# Antibody mutations at the surface of an Enterococcus bacteriocin immunity protein

A lysine sits at the end of a helix in the bacteriocin immunity protein from Enterococcus, offering a binder both a positive charge and backbone groups for hydrogen bonds. On one side lies a helical face rich in aromatic residues, and on the other a loop containing a proline.

The target sequence is: MKPKAKRLYELIHEIYKQPTYPLSQVEKQAFFEAAQKLTNNQERISLIAYRLYLTEEKAAQSHQSYKELQYLKKLLLKYRWKYYLGAVLPSSFIR

The starting antibody Fv is: VH: QVQLVQSGAEVKKPGSSVKVSCKASGGTSIMFFIHWVRQAPGQGLEWIGRIDMVLGTTNYNQKFKGRATITADKSTSTAYMELSSLRSEDTAVYYCAREEFVSPHPFGYWGQGTLVTVSS VL: QIQLTQSPSSLSASVGDRVTITCSASSSSLYLYWYQQKPGKAPKAWIYYVSNLESGVPSRFSGSGSGTDYTLTISSLQPEDFATYYCQQGKNYPFTFGGGTKVEIK

Folding the sequences together gives this model.
């Protein structure tokens, strides 16, 4: 597993398991699916980050004191930029 | 349904090693941990360590670091715990326990246990 | 390492009695779990996150916590409840267990 994927997986697992700030069913499902795709390399990390970001951002807004959730938001925002770059530029421009 | 099937009982001499297996089947995903916990006769439970079946990363109880080695074969969903330099105090039932990603419980499912007897 | 001290180590009670088992932790945590173990069997997950019952656990069982003190309570003891109960913390490695409380029926 790539280092970025390992980092996201471990953080999602910690957030999923914590008892203080329970996730909604929608959030749990989104986090589970993202973790699953990270483990079997089904999609680019940038696309996984892109798809998870809005759900994670809403969770982070609901739990502003939860540092791990805020940190995950920052990582997802960082990693999703590669998806935007790939979606906007032709493949021949990106080597 | 989740099942954990462990290898059979073993009788060992002091100074030798034992390797106990734990084959996992069932469950909702491949994302789980296998923990190892032992119980000496008439005694309580003692955590040895765990392995992430996805990443292969381990954590050990410091008491067993240097003697315990936890490994996994991901293709067969089997975890192994090897304990070296055995002493009579290592006589116990050794359990594997499964922590699923979706479950809040760290030891949601348990194997049947493996009795390891260390005697001369 | 987080130490867990269970008390009592054993108790005897009659069917229908209210039974309370305590677990004192060296630091507080919501990662506090309870297990039931019958002789010759593996432990069973019983209570997670201090107070949540596992599926299939009878409603006469409850868990609570205050500061570093945690309790498992059986409101009306039944014959099938006699077993050894263990608390366990999962906040920090190494995971640690209490010494256990053996519940016997008079």
């Amino acid at each position: 597993m790539k280092p970025k994927a390992k980092r996201l997986y471990e953080l999602i697992h910690e957030i999923y398991k914590q008892p203080t700030y329970p996730l909604s069913q929608v959030e749990k499902q989104a986090f589970f699916e993202a973790a699953q795709k990270l483990t079997n390399n089904q999609e680019r990390i940038s696309l996984i980050a892109y798809r998870l970001y809005l759900t994670e951002e809403k969770a982070a807004q609901s739990h502003q004191s939860y540092k791990e959730l805020q940190y995950l938001k920052k990582l997802l925002l960082k990693y999703r930029w590669k998806y935007y770059l790939g979606a906007v530029l032709p493949s021949s421009f990106i080597r | 349904q989740v099942q954990l099937v462990q290898s059979g009982a073993e009788v060992k001499k002091p100074g030798s090693s034992v390797k106990v297996s734990c084959k996992a089947s069932g469950g909702t995903s491949i994302m789980f941990f296998i923990h190892w916990v032992r119980q000496a006769p008439g005694q309580g439970l003692e955590w040895i360590g765990r392995i992430d079946m996805v990443l292969g990363t381990t954590n050990y109880n410091q008491k067993f670091k240097g003697r315990a080695t936890i490994t996994a074969d991901k293709s067969t969903s089997t975890a192994y715990m090897e304990l070296s330099s055995l002493r009579s105090e290592d006589t116990a039932v050794y359990y594997c326990a499964r922590e699923e990603f979706v479950s809040p419980h760290p030891f949601g499912y348990w194997g049947q246990g493996t009795l390891v007897t260390v005697s001369s | 390492q987080i130490q867990l001290t269970q008390s009592p180590s054993s108790l005897s009670a009659s069917v229908g009695d209210r039974v309370t088992i305590t677990c004192s932790a060296s630091s507080s945590s919501l990662y506090l779990y309870w297990y039931q173990q019958k002789p010759g069997k593996a432990p069973k997950a019983w209570i997670y996150y201090v107070s949540n019952l596992e599926s299939g656990v009878p409603s006469r069982f409850s868990g609570s916590g205050s500061g570093t003190d945690y309790t498992l309570t059986i409101s009306s003891l039944q014959p099938e409840d006699f077993a050894t109960y263990y608390c366990q913390q999962g906040k920090n490695y190494p995971f640690t267990f209490g010494g256990g409380t053996k519940v016997e029926i008079k």

Every structure and binding change described here is a computational prediction, and none is an experimental observation. Binder residues carry H: for the heavy chain or L: for the light chain, numbered sequentially along each. Target residues, such as that lysine, K17, have no prefix.

## Trial 1: H:V102M and L:Y49W

H:V102 in CDR-H3 rests against Y16 and F32, while L:Y49 in CDR-L2 touches P19 and hydrogen-bonds to the K17 backbone. Is predicted binding preserved, improved or reduced following H:V102M and L:Y49W?

Improved, and both mutations carry forward. H:M102 adds I12, K28, F31 and a backbone hydrogen bond to H13. L:W49 trades its predecessor's hydrogen bond for packing along K17, Q18 and P19. The extra buried surface probably outweighs several lost CDR-H3 contacts with K17, though neither mutation can be credited alone.

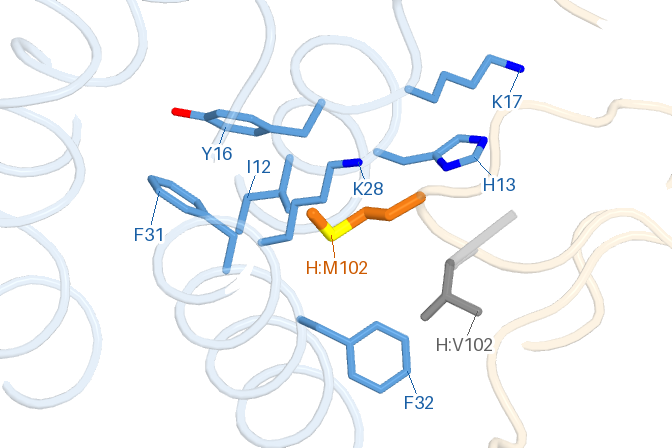
H:V102M near Y16, K28, F31 and F32, with the old binder laid onto the new pose, the old side chain gray, the new one orange and target residues blue. Dashes in these pictures mark polar contacts in a single prediction; the discussion ignores those that don't recur across predictions.

## Trial 2: H:M102V, L:Y31N and L:N92S

H:M102 reaches from I12 and Y16 across to F32. L:Y31 in CDR-L1 touches Q18 and P19, and L:N92 in CDR-L3 has no lasting target contact. Do H:M102V, L:Y31N and L:N92S leave predicted binding increased, decreased or unchanged?

Increased, making this the best design so far. Valine touches only Y16 and F32 again, but L:N31 hydrogen-bonds to the K17 backbone while retaining P19. H:E100, H:F101 and H:S103 also gain backbone hydrogen bonds to K17, and L:S92 stays off the target. A closer polar fit around the lysine may explain the gain.

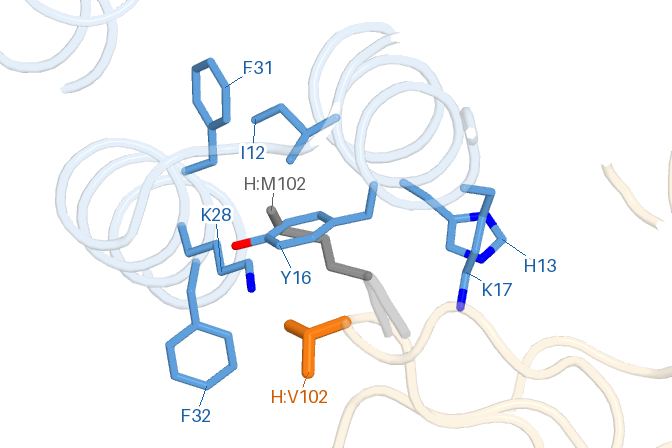
H:M102V among I12, Y16, K28, F31 and F32.

## Trial 3: H:M31V and H:F101W

H:M31 in CDR-H1 lies across Y9, F32, A35, Q36 and T39. H:F101 in CDR-H3 nestles among Y9, I12, H13, Y16 and A35. True or false: with H:M31V and H:F101W, is the variant predicted to outperform the best design so far?

False, it is expected to bind less well. H:W101 adds F32 and a hydrogen bond to Y9, but H:V31 has no stable contact, and H:S29, H:D52 and H:L55 each lose some packing. Valine seems too short to replace methionine, although the bulkier tryptophan could also displace its neighbours.

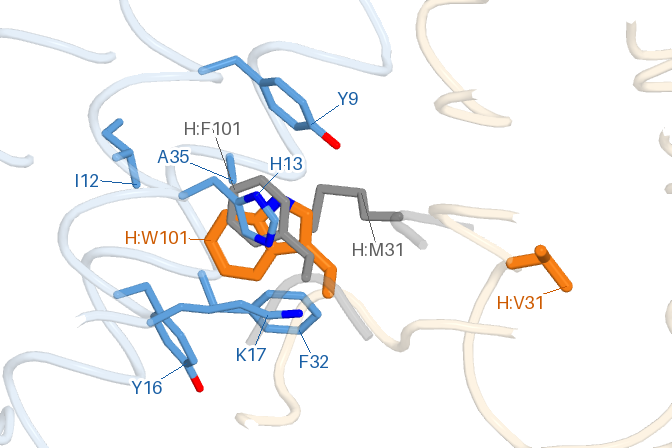
H:F101W and H:M31V beside Y9, H13, Y16 and F32.

## Trial 4: H:V102L, H:S103D and L:W49L

H:V102 touches Y16 and F32, H:S103 makes a backbone hydrogen bond to K17, and L:W49 covers K17 through P19. Does the combination of H:V102L, H:S103D and L:W49L help or hurt, or is it neutral?

It hurts predicted binding badly. No reliable pose emerges, so new contacts cannot be read. Losing the broad indole against the target loop and putting a charge at the interface are both plausible costs.

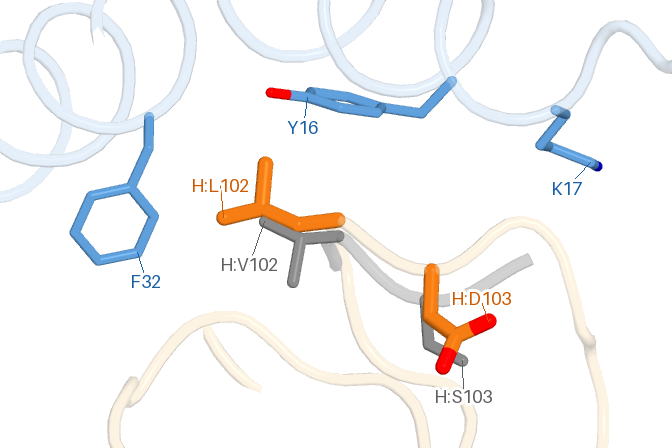
H:V102L and H:S103D with Y16, K17 and F32.

## Trial 5: H:M31E and H:F101R

H:M31 and H:F101 share the helical face, both touching Y9 and A35. Is predicted binding preserved, improved or reduced following H:M31E and H:F101R?

Greatly reduced, and the binder cannot be placed with confidence. Both new side chains are charged, and this largely nonpolar patch probably offers too little in return for stripping away their water.

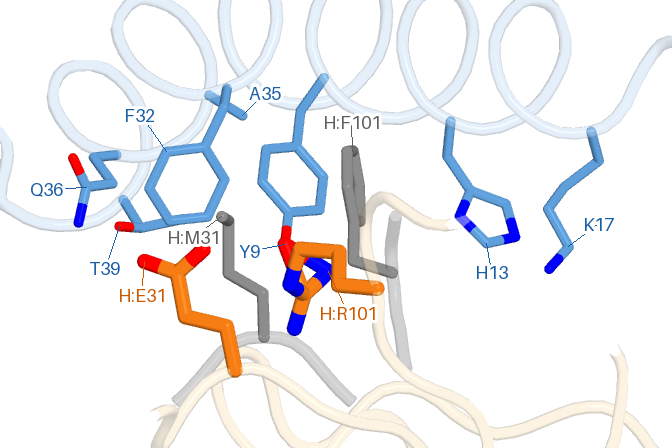
H:F101R and H:M31E with Y9, H13, F32 and A35.

## Trial 6: H:F33L

H:F33 in CDR-H1 leans on the target's H13. How would you classify predicted binding after H:F33L: increased, decreased or unchanged?

Increased, so the leucine is kept. H:L33 still touches H13, while H:D52 loses its hydrogen bond and packing with Y9. These contacts do not explain the gain; perhaps the smaller side chain fits more easily beside the histidine.

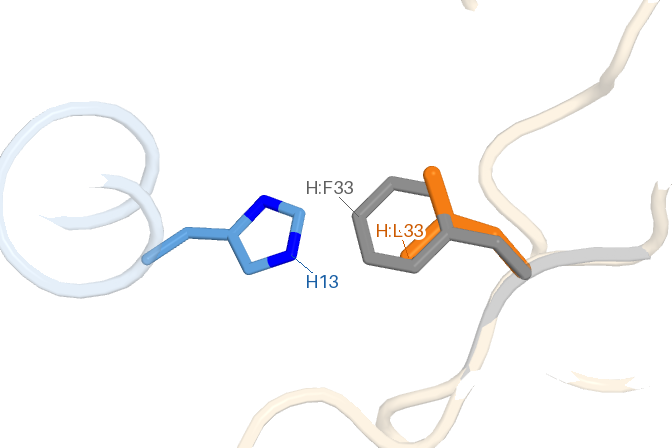
H:F33L next to the target's H13.

## Trial 7: H:E99W and H:E100Y

In CDR-H3, H:E99 forms a salt bridge with K17 and a hydrogen bond to H13, and H:E100 makes a backbone hydrogen bond to K17. True or false: is the variant with H:E99W and H:E100Y expected to bind more strongly than the best design so far?

False, it is predicted to fall far short, with no dependable pose. Bulky aromatics replace two negative charges near the lysine, so a lost salt bridge and crowding are likely causes.

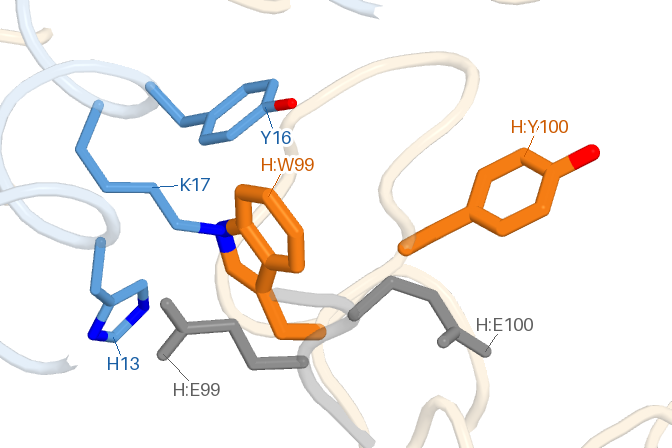
H:E99W and H:E100Y near H13, Y16 and K17, with the variant laid onto the earlier design's pose.

## Trial 8: H:S103G

H:S103 meets K17 through a backbone hydrogen bond. How does H:S103G rate: helps, hurts or neutral?

Neutral in the prediction, so serine stays. Glycine makes the same bond, although H:F101 loses its own to K17. The serine side chain appears to contribute little.

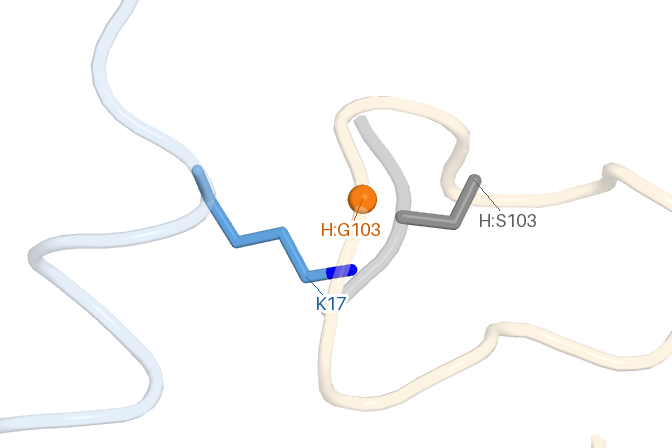
H:S103G beside K17.

## Trial 9: H:E99A and L:W49L

H:E99 engages H13 and the charge of K17, while L:W49 lies along K17, Q18 and P19. Following H:E99A and L:W49L, is modelled binding preserved, improved or reduced?

Sharply reduced, and the pose is uncertain. Alanine is too small to crowd the site, so missing interactions are the likelier cause: the salt bridge, the indole packing or both.

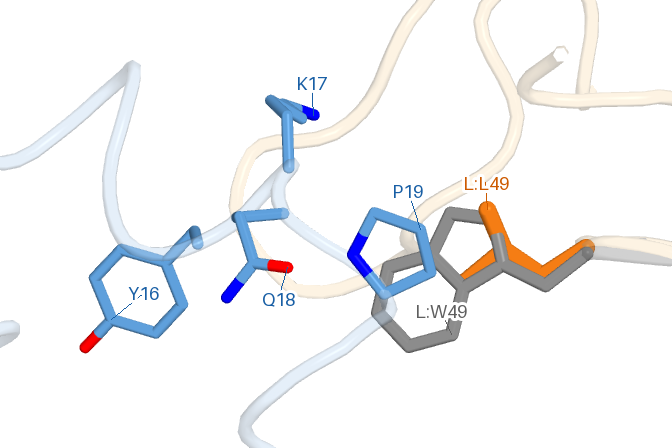
L:W49L near K17, Q18 and P19, with the variant laid onto the earlier design's pose.

## Trial 10: H:D52L, H:V54I and H:V102I

In CDR-H2, H:D52 only grazes Y9, and H:V54 touches Y9 and T39. H:V102 sits against Y16 and F32. Is computed binding increased, decreased or unchanged by H:D52L, H:V54I and H:V102I?

Decreased by a wide margin, with no trustworthy pose to inspect. All three mutations add nonpolar bulk, which may overfill the interface, but their effects cannot be separated.

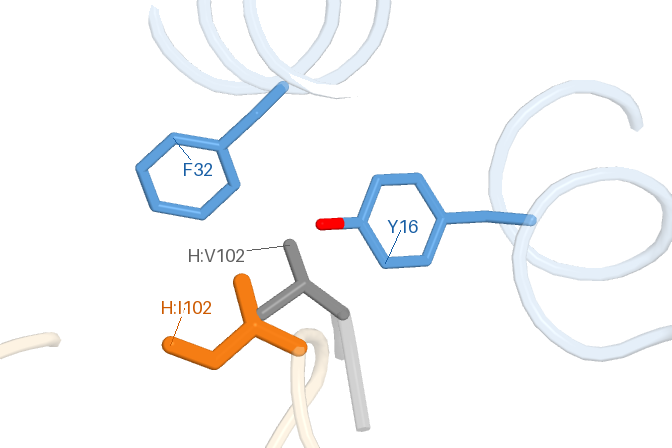
H:V102I with Y16 and F32.

## Trial 11: H:F101M

The ring of H:F101 contacts Y9, I12, H13, Y16 and A35. True or false: would H:F101M beat the best design so far in predicted binding?

False, the two roughly tie, and phenylalanine stays. Methionine gives up Y16 but retains the other contacts and the backbone hydrogen bond to K17. This suggests that a sizeable nonpolar side chain can serve here without being aromatic.

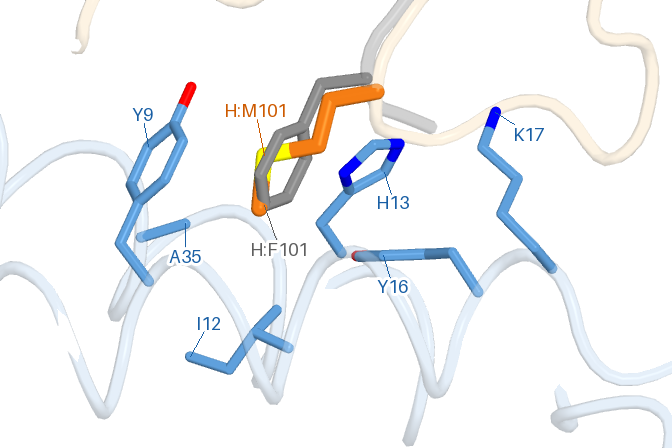
H:F101M among Y9, I12, H13, Y16 and A35.

## Trial 12: H:E99W and H:V102I

H:E99 pairs with K17 and H13, and H:V102 touches Y16 and F32. Do H:E99W and H:V102I together help, hurt or make no difference?

They hurt predicted binding severely and leave no convincing pose. Every variant lacking H:E99 fares very poorly, which points to the salt bridge. However, H:V102I also features in the large loss of trial 10 and may share the blame.

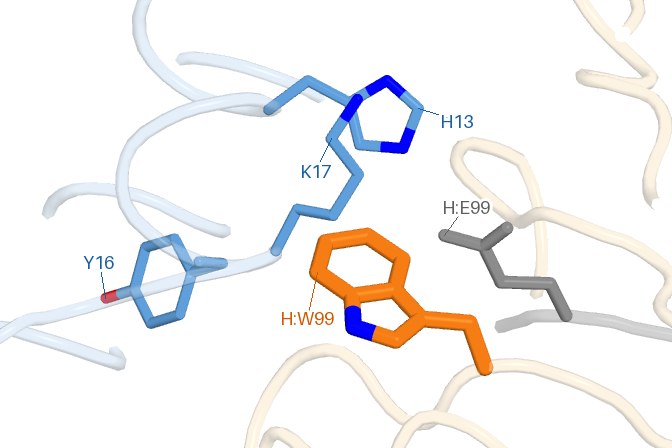
H:E99W with H13, Y16 and K17.

## Trial 13: H:M31I, H:E100D and L:L30S

H:M31 spans Y9, F32, A35, Q36 and T39, H:E100 has a backbone hydrogen bond to K17, and L:L30 in CDR-L1 touches P19. Is predicted binding preserved, improved or reduced following H:M31I, H:E100D and L:L30S?

Reduced. H:D100 and L:S30 keep those contacts, but H:I31 misses T39. In CDR-H2, H:D52 gains a hold on Y9, while H:V54 loses Y9 and H:L55 loses K6 and E10. The shorter, branched isoleucine may change how the heavy chain sits, though the other mutations could contribute.

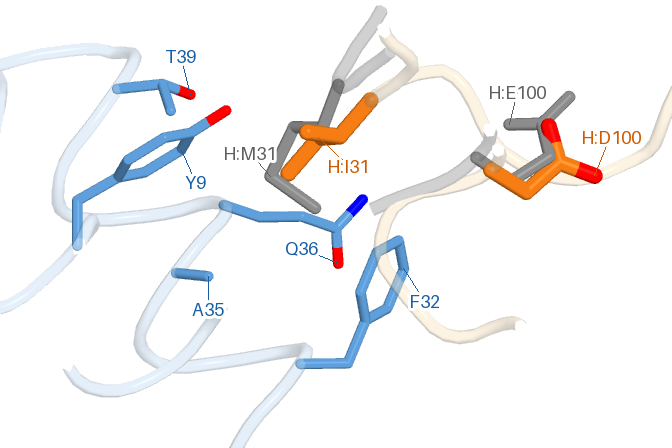
H:M31I and H:E100D, with Y9, F32, A35, Q36 and T39.

## Trial 14: H:M31L, L:N31Y and L:W49Y

H:M31 lies on the helical face, L:N31 bonds to the K17 backbone and touches P19, and L:W49 covers K17 through P19. With H:M31L, plus L:N31Y and L:W49Y to restore the starting tyrosines, is predicted binding increased, decreased or unchanged?

Greatly decreased. H:L31 touches the same residues as methionine. L:Y31 loses the K17 hydrogen bond, and L:Y49 makes one but packs only against P19. H:L33 and H:E99 both lose contact with H13. The tyrosines look the likelier cause, although leucine may fit less well than its contacts suggest.

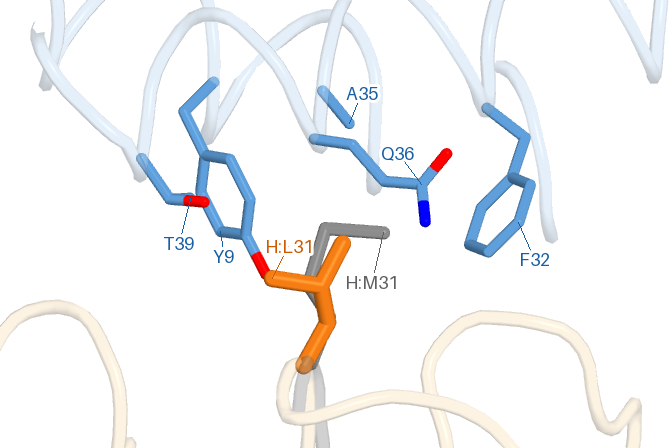
H:M31L against Y9, F32, A35, Q36 and T39.

## Trial 15: H:D52M and H:F101A

H:D52 just brushes Y9, whereas H:F101 fills the space among Y9, I12, H13, Y16 and A35. True or false: is the variant with H:D52M and H:F101A predicted to outperform the best design so far?

False, its modelled binding is weaker. H:M52 reaches Y9 and H13, but H:A101 packs against Y9 alone, with a backbone hydrogen bond to H13, and H:E99 loses its bond to H13. New contacts from H:I30 to T39 and H:H105 to K17 apparently cannot make up for the missing ring.

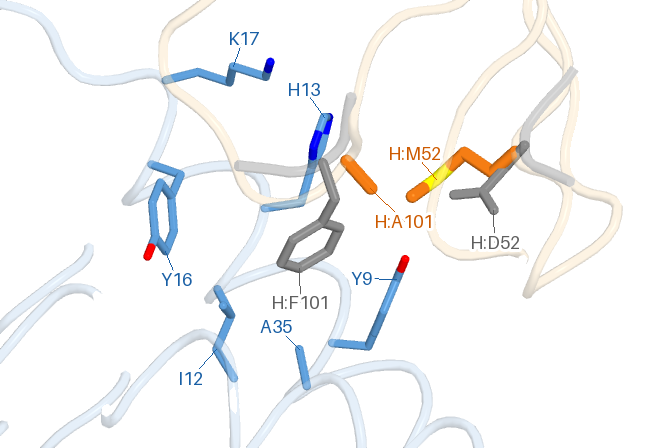
H:F101A and H:D52M near Y9, I12, H13 and Y16.

## What the target wants from a binder

The best design overall comes from trial 6 and is predicted to bind far better than the start, with a confidently modelled interface. It carries H:F33L, L:Y31N, L:Y49W and L:N92S, the last of which makes no lasting target contact.

Its sequence is: VH: QVQLVQSGAEVKKPGSSVKVSCKASGGTSIMFLIHWVRQAPGQGLEWIGRIDMVLGTTNYNQKFKGRATITADKSTSTAYMELSSLRSEDTAVYYCAREEFVSPHPFGYWGQGTLVTVSS VL: QIQLTQSPSSLSASVGDRVTITCSASSSSLNLYWYQQKPGKAPKAWIYWVSNLESGVPSRFSGSGSGTDYTLTISSLQPEDFATYYCQQGKSYPFTFGGGTKVEIK

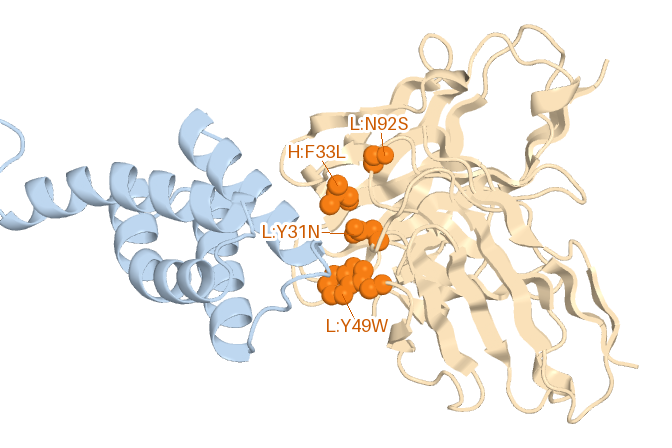
The whole final complex, with the target pale blue, the binder pale orange and side chains that differ from the start as orange spheres.

Around K17, the predictions favor a negative charge at H:E99 and backbone hydrogen bonds involving H:E100, H:F101 and H:S103, with glycine tolerated at the last. Along the loop to P19, they favor the small, polar L:N31 together with the broad ring of L:W49.

On the helical face, they favor nonpolar side chains of matched size: a long, unbranched H:M31, phenylalanine or methionine at H:101, a compact H:V102, and leucine over phenylalanine at H:33. H:V54 and H:L55 complete the packing around Y9.

The predictions disfavor replacing H:E99, shrinking L:W49, putting charges at H:31 and H:101, cutting those side chains short, or adding bulk at H:52, H:54 and H:102 together. These cautions all come from combined mutations, so each is less certain for any one position.